A binder for this site on a bacterial MaoC-like domain-containing protein has to cover hydrophobic side chains on a set of strands while satisfying the acidic and basic residues among them and the hydroxyl groups of an adjoining loop.

Target sequence: MIQAEDRKFVSLRIGEIASFERTIRADDVRAFADLSGDYSPLHMDDDYARSTQFGDRLVHGMFLGSLVSRLVGMHMPGKHALLMKESLEFKKPVRIGDTVRIEGEIMIASPSTHIIELDIRLYAENMLVATGRVHVQVRDE

Starting minibinder, 73 residues: GPELDADGNTPTQRYLPFLADIILLVFGADNPDIRRAAEVILAADRVEDLEPARALLPPATYEEARAAFRLPQ

A model of the two together, with the target as the first chain:
């Protein structure tokens, strides 16, 4: 298990990128449904999902959103992060078995508040599947 | 001209709405002085337009708003 990064506000640079990958497993989708209560058949019922235009079950958009929480809380800035705002736009479906790469890029840093804004990009199989923005306070005193 | 972001904004034009949003989060959207400061920041076209916010924000935050106009625009 990795340790959370210990980034102080003053060490953060505009344009700095953090990233990680995760291959989505069926067990992940079930675990997210169990946690959230979102058992929508689009995510949980093979026969229903096969009948849709998507042809197979889709990963919950909010599970993908939870991976942004990992980016912020573990990778950049890490342990001092307080996620204040997250917005996401889902552009393409993500399926079980896809490897998702999550990138966050520092676009703005406020010295008076220690809040940073990151642009968020999610790729599945090298295709852009979601974009977003987060506001994160770096609570480093 | 400066590089524009995906929405067509200059660095200053991206920074000001960000700052307006975060002062509401940090200092409280319930506070009418903070709401007024956010409106002033969001409406500013020139650094001089920020003057009404000087008394409404902590000095460091006010100076940060002024510094946004030193970004490429």

Every structure here is computed, and every verdict on binding comes from a prediction of the interface, not a measurement.

In the starting model, binder helix 1 lies across target M84, I108, I115 and H135, while helix 4 reaches the loop around target S112. Each variant changes the template, the best binder so far, and is compared with it. Residues numbered above 73 belong to the target.

## Variant 1: position 15

The change is Y to I at position 15, where tyrosine rests against target I108. Computed binding stays about level, and the template is kept. Isoleucine makes the same contact, suggesting that an aromatic ring is not essential here.

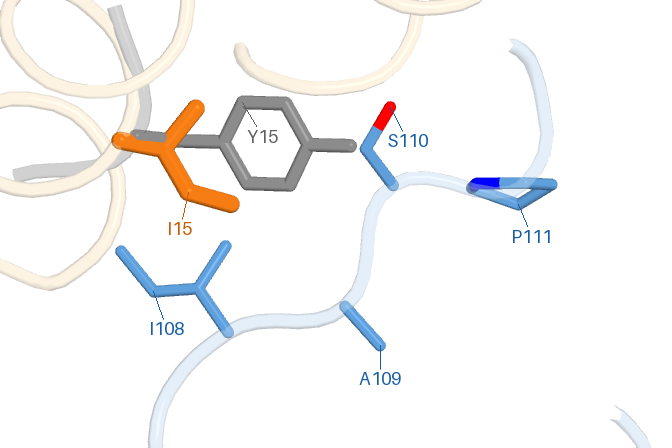
Y to I at position 15 beside target I108 and P111, with the old side chain gray, the new one orange and target residues blue. Throughout, dashed lines are the polar contacts of just the one model drawn; the text counts only contacts that most of the models share.

## Variant 2: positions 21 and 64

D to H at position 21 accompanies E to Q at position 64. D21 forms a salt bridge with target K85 and touches H135, while E64 hydrogen-bonds to target S110 and S112. The variant ranks far worse and cannot be placed reliably on the target. Losing the carboxylates is a plausible cause, though their effects cannot be separated.

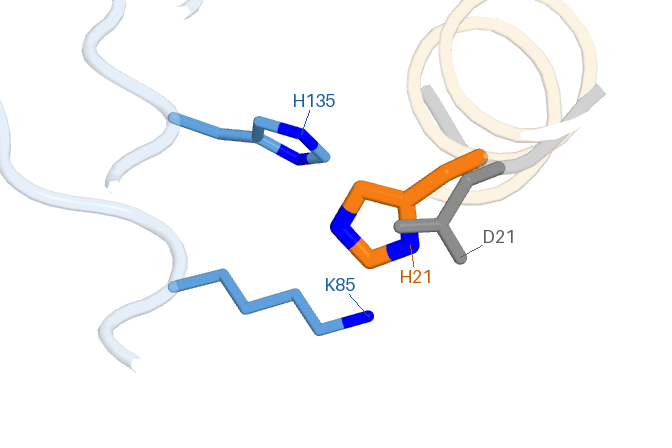
D to H at position 21, overlaid on the template's pose near target K85 and H135.

## Variant 3: position 22

I to L at position 22 alters a residue that sits against target T113 and I115. This is predicted to weaken binding. No dependable bound arrangement emerges, but since the two side chains are isomers, shape probably matters here.

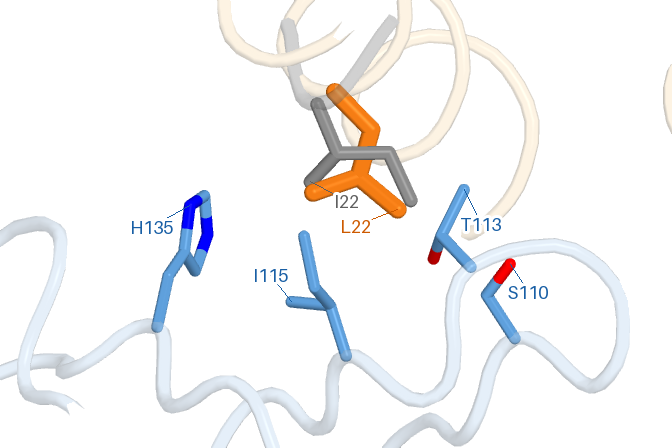
I to L at position 22, with target T113, I115 and H135.

## Variant 4: positions 21 and 64

D to N at position 21 and E to H at position 64 replace the partners of target K85 and of target S110 and S112, respectively. The result is expected to be a weaker binder. Its placement is uncertain, again consistent with a need for at least one of these acids.

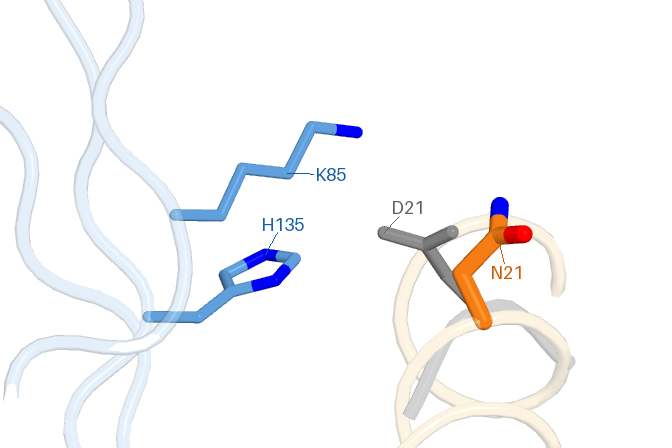
D to N at position 21, overlaid on the template's pose beside target K85 and H135.

## Variant 5: position 25

L to Y at position 25 changes the residue covering target M84. Computed binding goes up, and this variant becomes the template. Tyrosine keeps the same partner, and its ring may suit the polarizable sulfur of methionine better than leucine does.

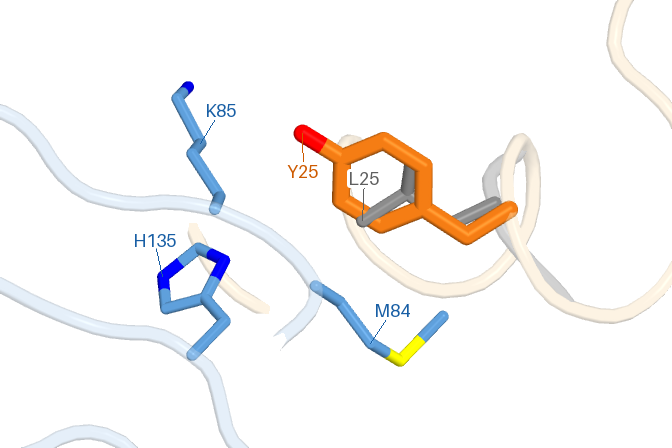
L to Y at position 25, with target M84, K85 and H135.

## Variant 6: positions 1 and 64

G to Q at position 1, which has no lasting target contact, comes with E to D at position 64, which engages target S110, P111 and S112. The pair ranks worse. Q1 stays free, while D64 keeps the hydrogen bonds but lies against S112 instead of S110 and P111, and binder T61 loses its hydrogen bond to S112. The shorter acid may fit this loop less well, although it is not tested alone.

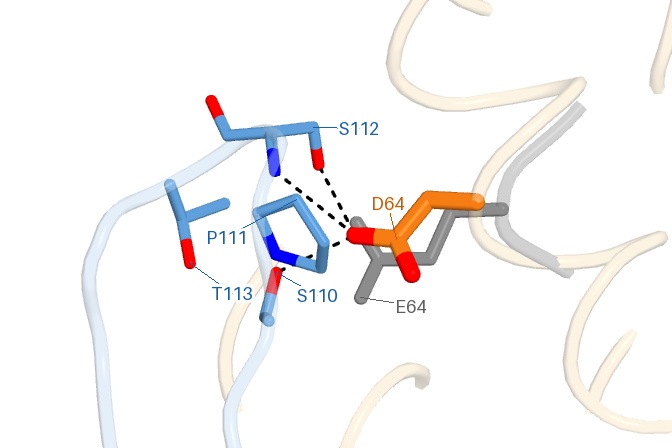
E to D at position 64, beside target S110, P111 and S112.

## Variant 7: positions 22 and 27

This variant combines I to V at position 22 with F to Y at position 27. I22 contacts target T113 and I115, whereas F27 has no consistent partner. Together the changes are predicted to strengthen binding, and both enter the template. V22 keeps I115, Y27 grazes target S112 and T113, and binder V26 regains a contact with I115 seen in the starting design. The helix may settle more comfortably, but neither change can be credited alone.

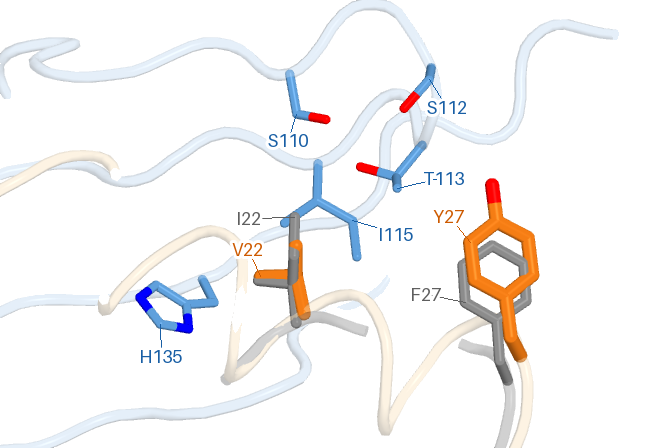
I to V at position 22 and F to Y at position 27, with target S112, T113 and I115.

## Variant 8: position 25

Y to L at position 25 swaps the ring on target M84 for the original side chain. Computed binding goes down, so Y25 stays. Leucine touches target M84, K85 and H135, and other contacts appear along the helix, but binder R14 loses its contact with M107 and its salt bridge to D119. The helix seems to sit less favorably despite the added contacts.

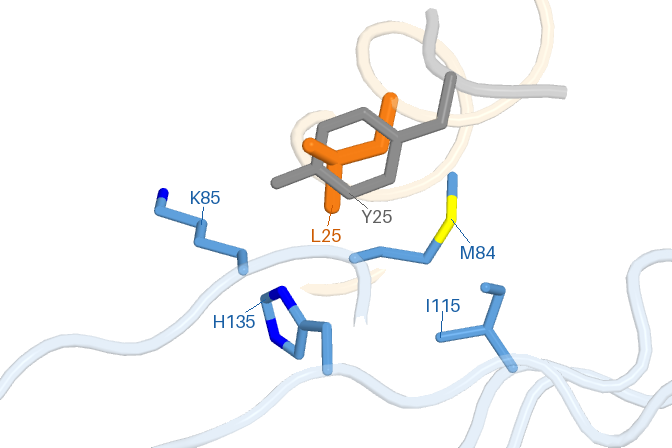
Y to L at position 25, near target M84, K85 and H135.

## Variant 9: positions 6 and 13

A to P at position 6, in a loop, is paired with Q to E at position 13, in helix 1. Neither original residue steadily touches the target. The variant is expected to bind more weakly. P6 only brushes target R133 and E13 finds no partner, so the contacts leave the result unexplained.

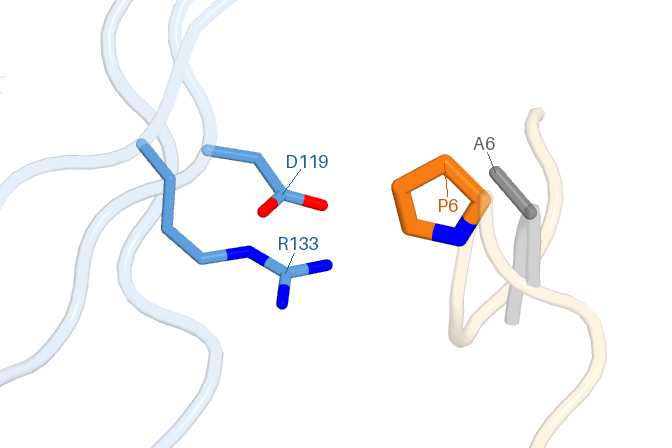
A to P at position 6, with target D119 and R133.

## Variant 10: position 17

P to I at position 17 affects a helix 1 residue with no sustained target contact. The variant ranks better and becomes the template. Isoleucine also stays off the target. Proline lacks the backbone amide hydrogen used in helical hydrogen bonding, so replacing it may steady the segment carrying binder R14, F18 and D21.

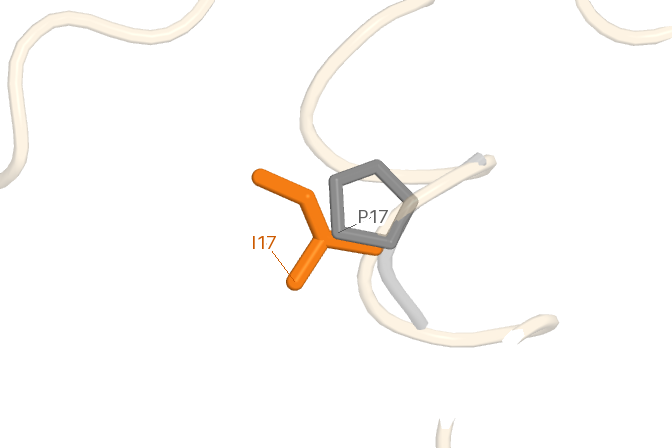
P to I at position 17, with no target residue near enough to show.

## Variant 11: positions 27 and 64

Y to F at position 27 joins E to Y at position 64. Y27 lightly touches target S112 and T113, and E64 hydrogen-bonds to S110 and S112, including the S112 backbone. Computed binding drops sharply, leaving no trustworthy model of the complex. A bulky ring replacing the carboxylate is the likelier cause, though the lost hydroxyl at position 27 may contribute.

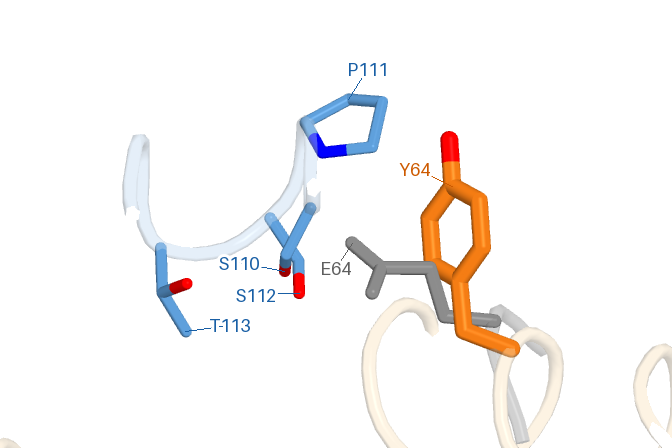
E to Y at position 64, beside target S110, P111 and S112.

## Variant 12: position 6

A to P at position 6 now appears alone, replacing an alanine without a regular target partner. It ranks about the same and is not carried forward. Proline again skims target R133. This points to E13 as the liability in variant 9, although the template has changed since then.

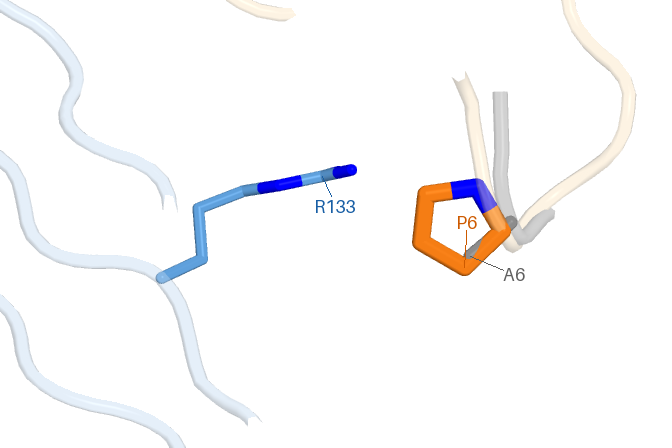
A to P at position 6, near target R133.

## Variant 13: positions 14 and 22

R to Q at position 14 is combined with V to G at position 22. R14 lies along target M107 and I108 and forms salt bridges with E117 and D119, close to the like-charged R133, while V22 contacts I115 and H135. This is expected to be a much weaker binder, and its position on the target is unresolved. Either change could be responsible, since glutamine removes a charge and glycine sacrifices both packing and helix stability.

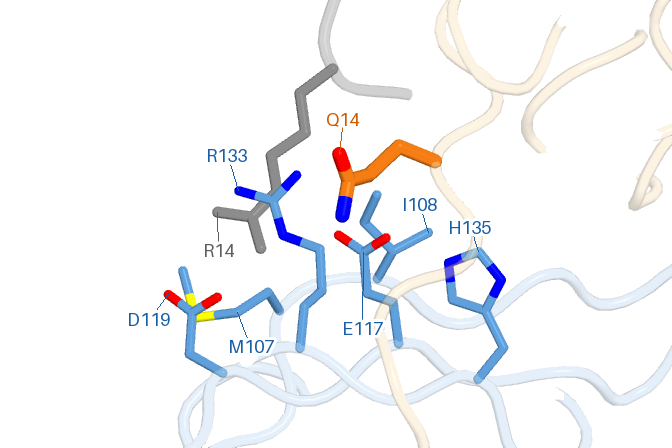
R to Q at position 14, overlaid on the template's pose near target M107, I108, E117 and D119.

## Variant 14: position 14

R to L at position 14 alone replaces the arginine that bridges target E117 and D119. The change is predicted to weaken binding greatly. No reliable complex is obtained, which suggests that a hydrophobic side chain cannot substitute for arginine's reach and charge.

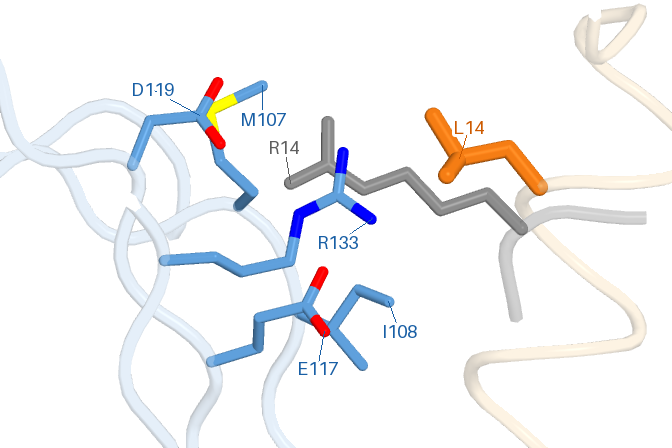
R to L at position 14, overlaid on the template's pose beside target I108, E117 and D119.

## Variant 15: positions 22 and 61

V to I at position 22 comes with T to V at position 61. V22 rests on target I115 and H135, and T61 hydrogen-bonds to S112. The combination ranks worse. I22 adds target T113, but binder V26 loses I115, and V61 only just reaches S112. Crowding at position 22, the missing hydroxyl at 61, or both may account for this.

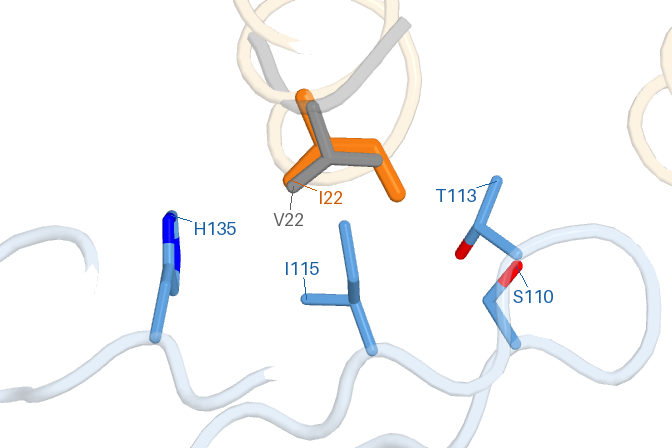
V to I at position 22, with target T113, I115 and H135.

## Variant 16: position 25

Y to L at position 25 again replaces the ring on target M84, now in the template containing I17. Computed binding falls. Leucine retains M84, while binder V22 and Y27 settle against target T113 and V22 leaves H135. The repeated result supports a preference for tyrosine over leucine here.

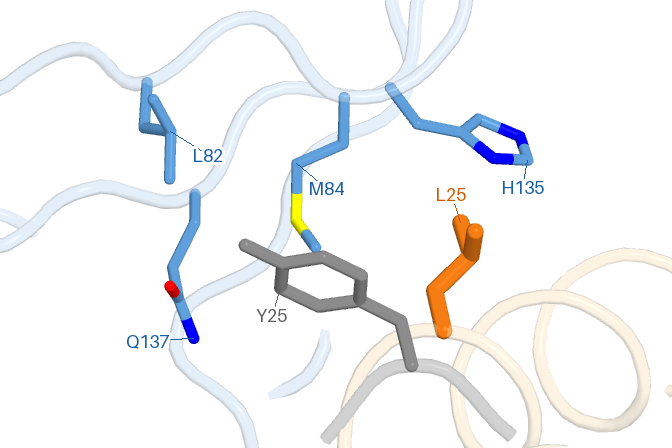
Y to L at position 25, among target L82, M84, H135 and Q137.

## The resulting design

The best design is variant 10, which ranks far better than the start and has a confidently predicted interface. It carries P to I at position 17, I to V at position 22, L to Y at position 25 and F to Y at position 27.

Final sequence: GPELDADGNTPTQRYLIFLADVILYVYGADNPDIRRAAEVILAADRVEDLEPARALLPPATYEEARAAFRLPQ

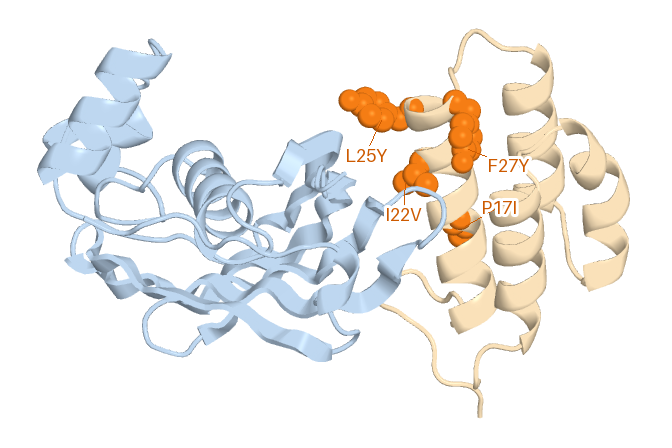
The final complex, with the target pale blue, the binder pale orange and side chains that differ from the start as orange spheres.

The predictions favor a helix with a hydrophobic face flanked by matched charges. Binder F18, never varied, lies centrally against target I108, I115 and H135, with V22 and V26 also covering I115. Tyrosine is preferred at position 25, over target M84, whereas position 15 accepts tyrosine or isoleucine. Valine at 22 is favored together with tyrosine at 27.

Around this face, the models favor arginine at 14 for target E117 and D119. They also support aspartate at 21 for target K85, and threonine at 61 and glutamate at 64 for the loop around target S112, although that evidence comes from paired changes. Binder D5 and D7 pair with target R133 but are untested.

The predictions argue against removing the charges at 14, 21 and 64, shortening the acid at 64, placing leucine at 22 or 25, and leaving proline at 17 within the binding helix.